# Side-chain variants of a minibinder against a Cytophagales general stress protein

A loop methionine is the most distinctive residue of this site on the target, a general stress protein from Cytophagales: all three helices of the 72-residue starting minibinder touch it. Every structure and change in binding described here is computed, and none is measured.

Target sequence: MTPWQPLTQSEQLLDIVRESQEQPVLIFKHSTTCSISAAAKGKIERQWADAGLDNVKIYYLDLLRFRPISQEIAQKFSVQHESPQLLLIQDGECRYDASHMGIRLADVKQAVSG

Starting binder sequence: SNNFYFSPEISAAARDIAADYVRELGLKTKREARTWFEEVLRELEEGDDALGARTQRLIQIAKRILQIIEEQ

That methionine, M101, shares the target surface with a helical stretch bearing S35, I36, A39 and K43, and with the acidic residues E82 and D97. Each round mutates the incumbent, the best binder design so far, and is judged against it.

## Round 1: D to L at position 49 and I to V at position 61

Of the incumbent and this variant, the better predicted binder is the incumbent. Its loop residue D49 rests against target E82 and hydrogen-bonds to H100 and the S83 backbone, while I61, in helix 3, touches target M101. The variant cannot be placed reliably on the target. Leucine cannot form the aspartate's hydrogen bonds, but either mutation could be responsible.

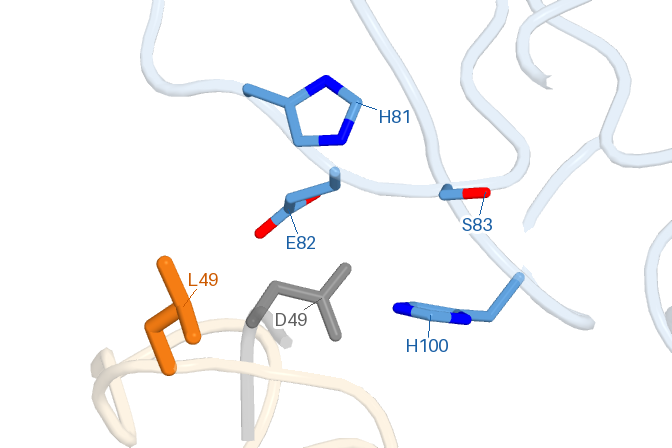
D to L at position 49, overlaid on the earlier pose near target H81, E82, S83 and H100, with the old side chain gray, the new orange and target residues blue. The close-ups each come from a single predicted structure, whose polar contacts are dashed; the discussion ignores those that don't recur across predictions.

## Round 2: V to A at position 40

The computed verdict is strongly beneficial, and the variant becomes the incumbent. In helix 2, V40 touches target I36 and M101, whereas alanine reaches only I36. Binder L25 gains target A39 and binder W36 gains I36 and M101, although binder L44 and I61 lose M101. The smaller side chain probably lets its neighbors settle more favorably against the target helix.

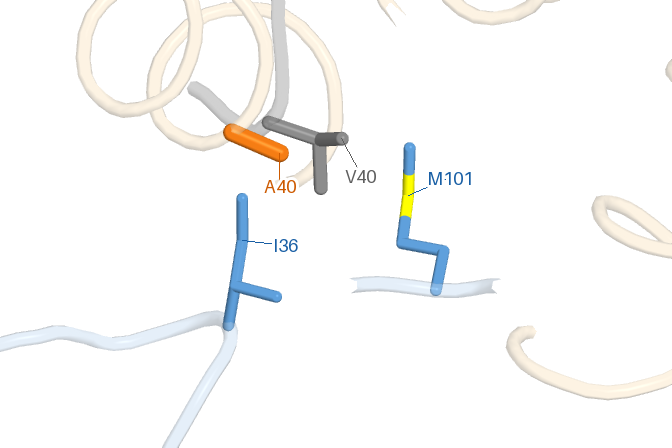
V to A at position 40, with target I36 and M101.

## Round 3: D to E at position 20 and E to T at position 39

This variant is predicted to gain affinity, and both mutations are carried forward. In helix 1, D20 forms a salt bridge with target K43; E20 bridges both K43 and R104, and binder Y21 gains a hydrogen bond to K43. Position 39, in helix 2, only grazes target S35 before and after. The added charge pairing may help, but neither mutation is isolated here.

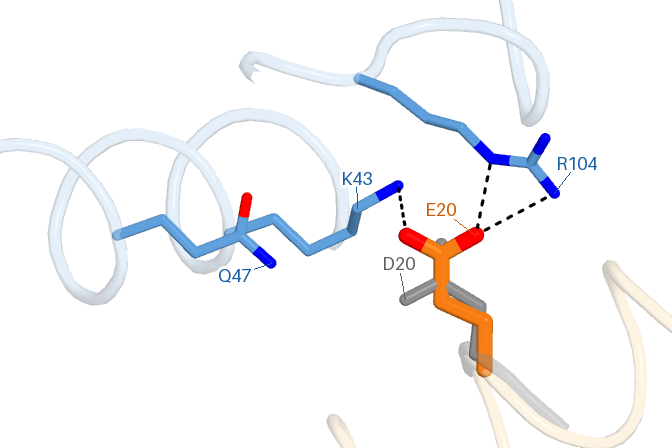
D to E at position 20, with target K43, Q47 and R104.

## Round 4: Y to M at position 21 and E to S at position 43

Introducing this pair is expected to lower binding sharply. Y21, in helix 1, lies against target A39, K43 and M101, and methionine keeps only M101. Binder E43, in helix 2, hydrogen-bonds to target S35 and the backbone of S35 and I36, whereas the shorter serine merely brushes C34 and I36. Both losses plausibly contribute.

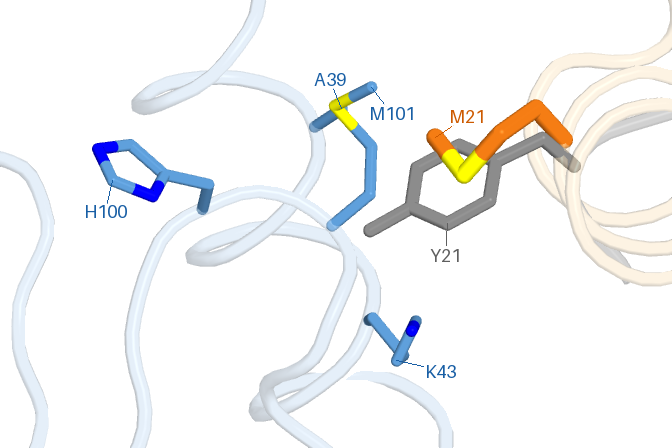
Y to M at position 21, with target A39, K43, H100 and M101.

## Round 5: Y to M at position 21 and E to H at position 43

Between this variant and the incumbent, the prediction favors the incumbent by a wide margin. Binder M21 again touches only target M101. H43 preserves the glutamate's contact with target C34 and S35 and its bond to the S35 backbone, but not the bonds to the S35 side chain or I36 backbone. Retaining more contacts than serine does not rescue the pair.

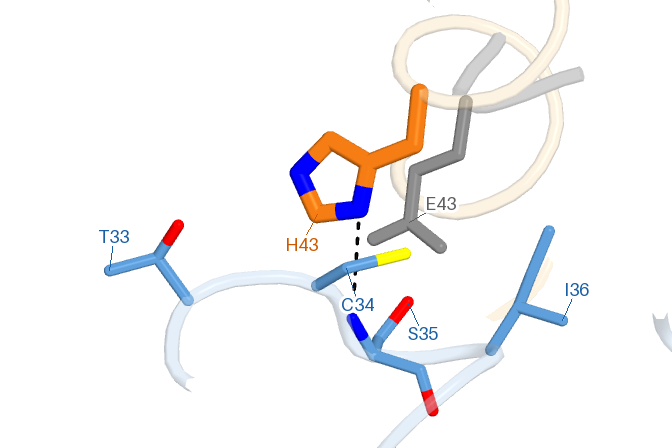
E to H at position 43, with target T33, C34, S35 and I36.

## Round 6: L to Y at position 44

The mutation is computed to be severely detrimental. In the incumbent, L44 of helix 2 nestles among target I36, H100 and M101. With tyrosine, no dependable bound arrangement emerges, so its contacts are unknown. A bulky ring with a polar tip may simply not fit this space.

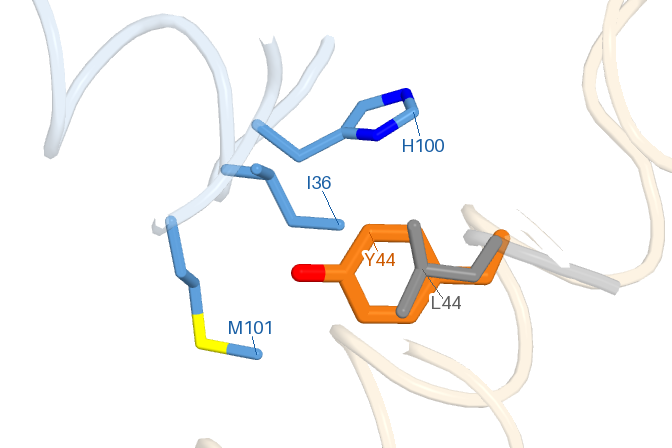
L to Y at position 44, with target I36, H100 and M101.

## Round 7: Y to F at position 21

The variant is expected to lose affinity. Phenylalanine keeps the ring against target A39 and M101 but gives up both the packing and the hydrogen bond with K43. Since only the hydroxyl is removed, that group appears to help the ring engage the target lysine.

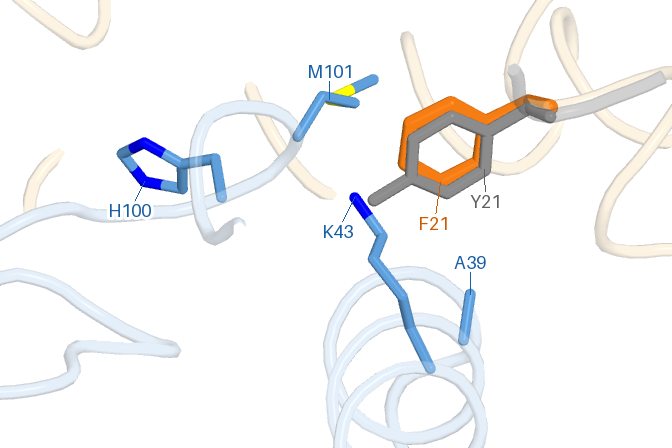
Y to F at position 21, with target A39, K43, H100 and M101.

## Round 8: R to M at position 54

Introducing methionine greatly lowers predicted binding. R54, in helix 3, forms salt bridges with target E82 and D97 and hydrogen-bonds to S99 and the D97 backbone. Methionine lies against E82, A98 and S99 without any of those polar links. Binder T55 gains a hydrogen bond to target E82, yet this acidic patch seems to need a positive partner.

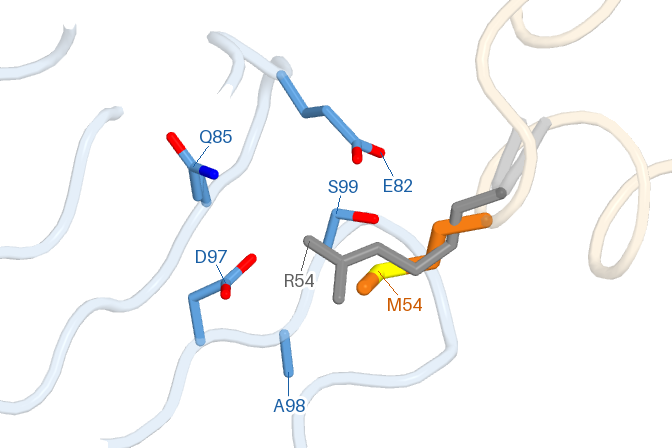
R to M at position 54, with target E82, Q85, D97, A98 and S99.

## Round 9: I to V at position 17 and E to Q at position 20

Of the two designs, the incumbent is modelled as much the better binder. I17, in helix 1, leans on target M101, which the shorter valine scarcely reaches. Neutral Q20 forfeits the salt bridges to target K43 and R104, and binder Y21 and E24 also loosen their hold on K43. The costs of lost packing and lost charge cannot be separated.

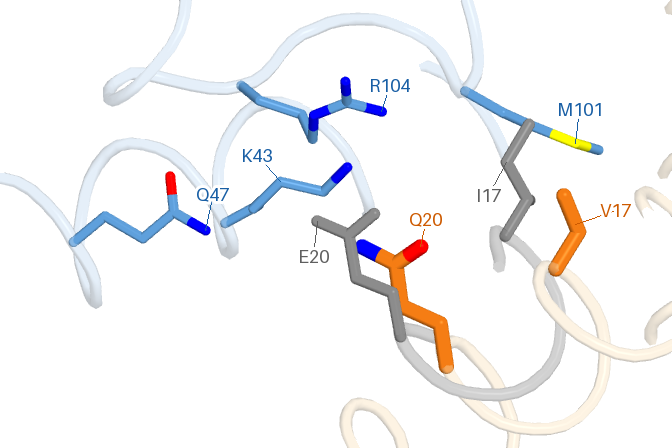
E to Q at position 20 and I to V at position 17, with target K43, Q47, M101 and R104.

## Round 10: E to K at position 20

The predicted effect is strongly detrimental. The glutamate's salt bridges to target K43 and R104 give way to a positive charge close to R104. Hydrogen bonds from binder Y21 to target K43, and from binder E24 to target R46 and Q47, also disappear. Repulsion probably unsettles this stretch of helix 1.

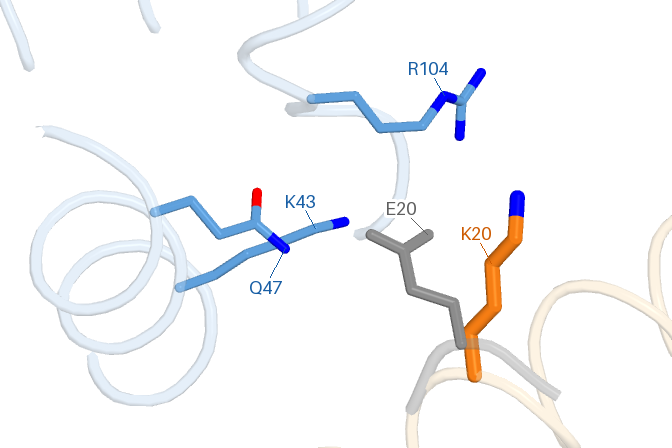
E to K at position 20, with target K43, Q47 and R104.

## Round 11: I to L at position 17 and E to H at position 43

This variant is predicted to lose a great deal of affinity. L17 touches target M101 as isoleucine does. H43 hydrogen-bonds to target S35 but lacks the glutamate's bond to the I36 backbone, and binder L44 loses target H100. The contacts cast more suspicion on histidine, although leucine may share the blame.

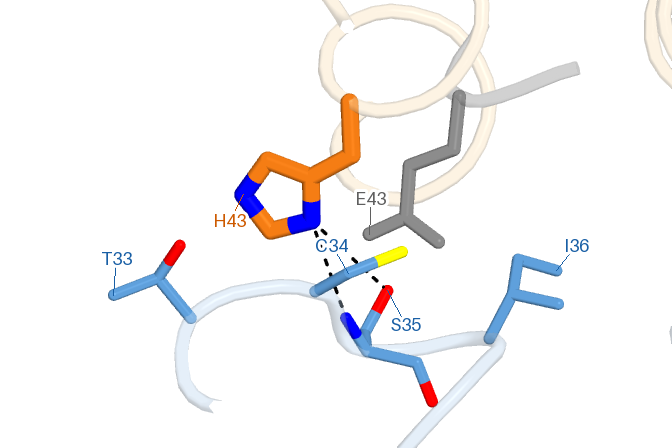
E to H at position 43, with target T33, C34, S35 and I36.

## Round 12: E to I at position 43

Introducing isoleucine is expected to weaken binding drastically. The variant has no trustworthy placement on the target, and its new side chain cannot make the glutamate's hydrogen bonds to target S35 and I36. Those residues appear to begin a helix, where exposed backbone amides generally welcome a carboxylate. That would also fit the serine and histidine variants.

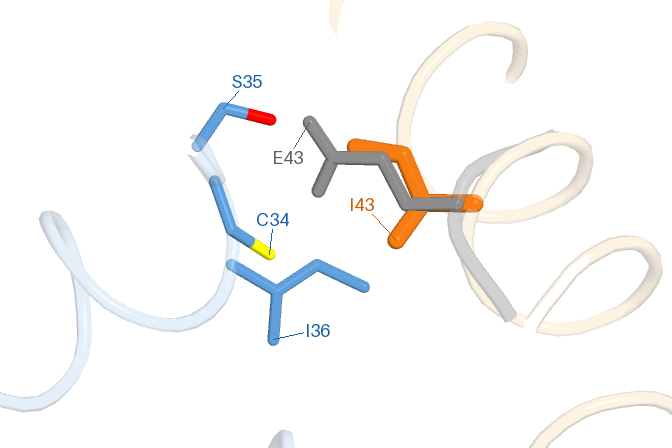
E to I at position 43, with target C34, S35 and I36.

## Round 13: L to M at position 58

Of the variant and the incumbent, the variant is by far the better predicted binder, and it takes over. L58, in helix 3, touches only target H100 at this stage, while methionine reaches both H100 and M101. Binder W36 and F37 also gain contact with M101. The flexible, unbranched side chain may follow this target loop better than leucine does.

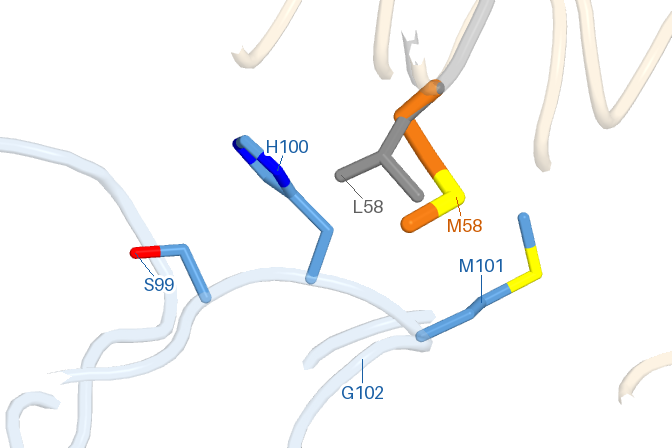
L to M at position 58, with target S99, H100, M101 and G102.

## Round 14: D to E at position 16

The mutation is computed to be inconsequential, so D16 stays. This helix 1 aspartate hardly reaches target R104, whereas glutamate forms a salt bridge with it. The new bridge may add little because binder E20 already pairs with the same arginine.

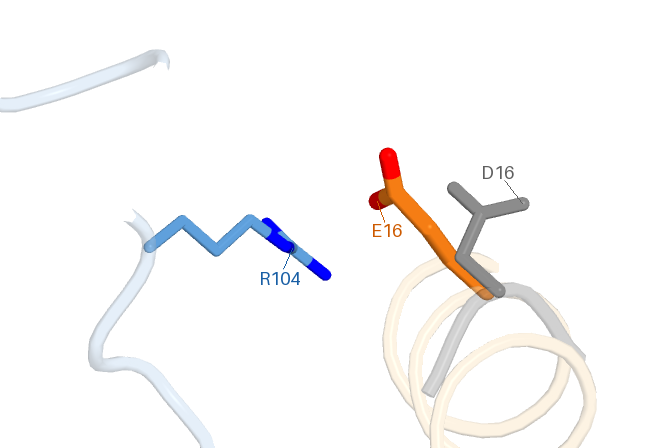
D to E at position 16, with target R104.

## Round 15: E to D at position 20

The variant is expected to keep roughly the incumbent's affinity, and E20 is retained. Aspartate now bridges both target K43 and R104 and also rests against R104, while binder Y21 loses its hydrogen bond to K43. In this background, negative charge seems to matter more than length, which cautions against crediting round 3 to glutamate alone.

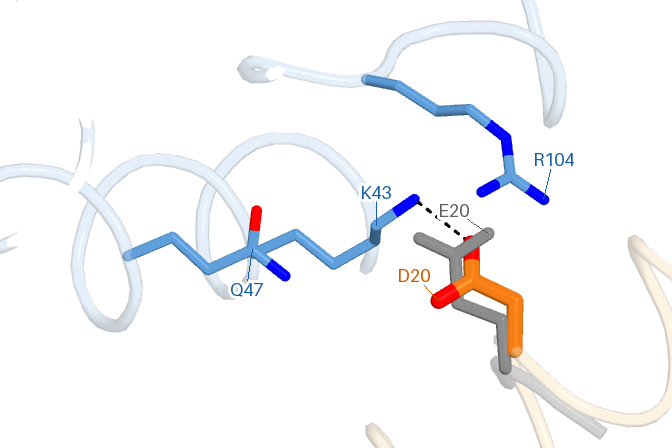
E to D at position 20, with target K43, Q47 and R104.

## Round 16: M to H at position 58

Introducing histidine leaves predicted binding essentially intact, and M58 remains. H58 stays against target H100 and adds a hydrogen bond to it, but loses M101. Binder W36 and F37 also lose M101, while binder L44 gains it. The new contacts may offset the lost ones, suggesting that position 58 need not reach M101 itself.

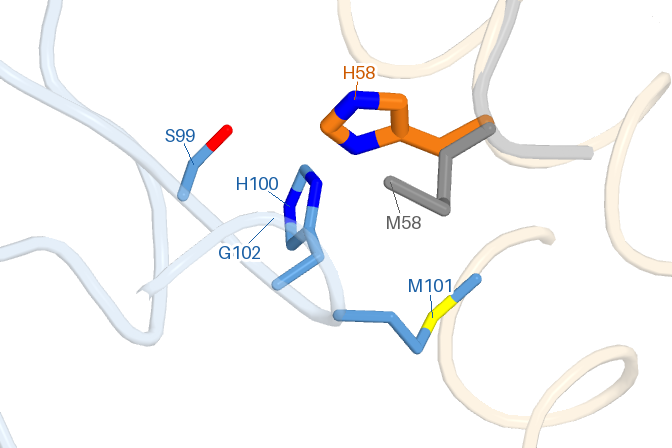
M to H at position 58, with target S99, H100, M101 and G102.

## Round 17: W to M at position 36

Compared with this variant, the incumbent is the better predicted binder and keeps its place. W36, in helix 2, spans target S35, I36, A39 and M101, whereas methionine makes no lasting contact with the target. The broad indole probably covers a gap between the target's helix and loop that a slender chain cannot.

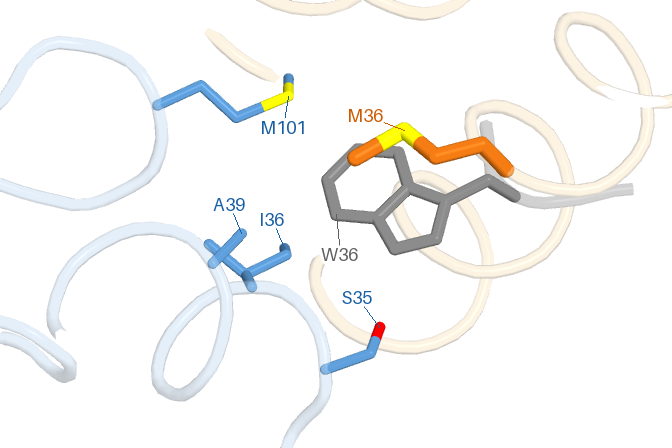
W to M at position 36, with target S35, I36, A39 and M101.

## The resulting design

The best design overall is the round 13 variant, predicted to bind far better than the start and modelled with a confident interface. It carries D to E at position 20, E to T at position 39, V to A at position 40 and L to M at position 58.

Final binder sequence: SNNFYFSPEISAAARDIAAEYVRELGLKTKREARTWFETALRELEEGDDALGARTQRMIQIAKRILQIIEEQ

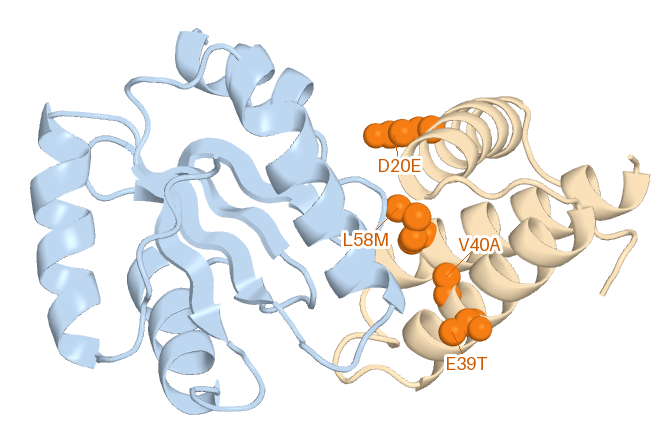
The whole final complex, with the target pale blue, the binder pale orange and the side chains that differ from the start as orange spheres.

## What the target wants from a binder

The predictions favor a closely fitted, largely nonpolar center over target I36, A39, H100 and M101. On the binder, this means a broad tryptophan at position 36, a small alanine at 40, leucine at 44, and tyrosine rather than phenylalanine at 21. At position 58, methionine is much preferred to leucine, and histidine serves about equally well. Binder I17 also covers target M101, although its contribution is never isolated.

Around that center, they favor three charged anchors: glutamate or aspartate at binder position 20 for target K43 and R104, glutamate at 43 for the target backbone at S35 and I36, and arginine at 54 for target E82 and D97. Binder D49 is probably worth keeping for its hydrogen bonds, on the weaker evidence of a paired mutation.

The predictions disfavor a positive charge at binder position 20, nonpolar replacements at 43 or 54, extra bulk at 40 or 44, and loss of the ring at 36. A further salt bridge to the already paired target R104 brings no clear predicted gain.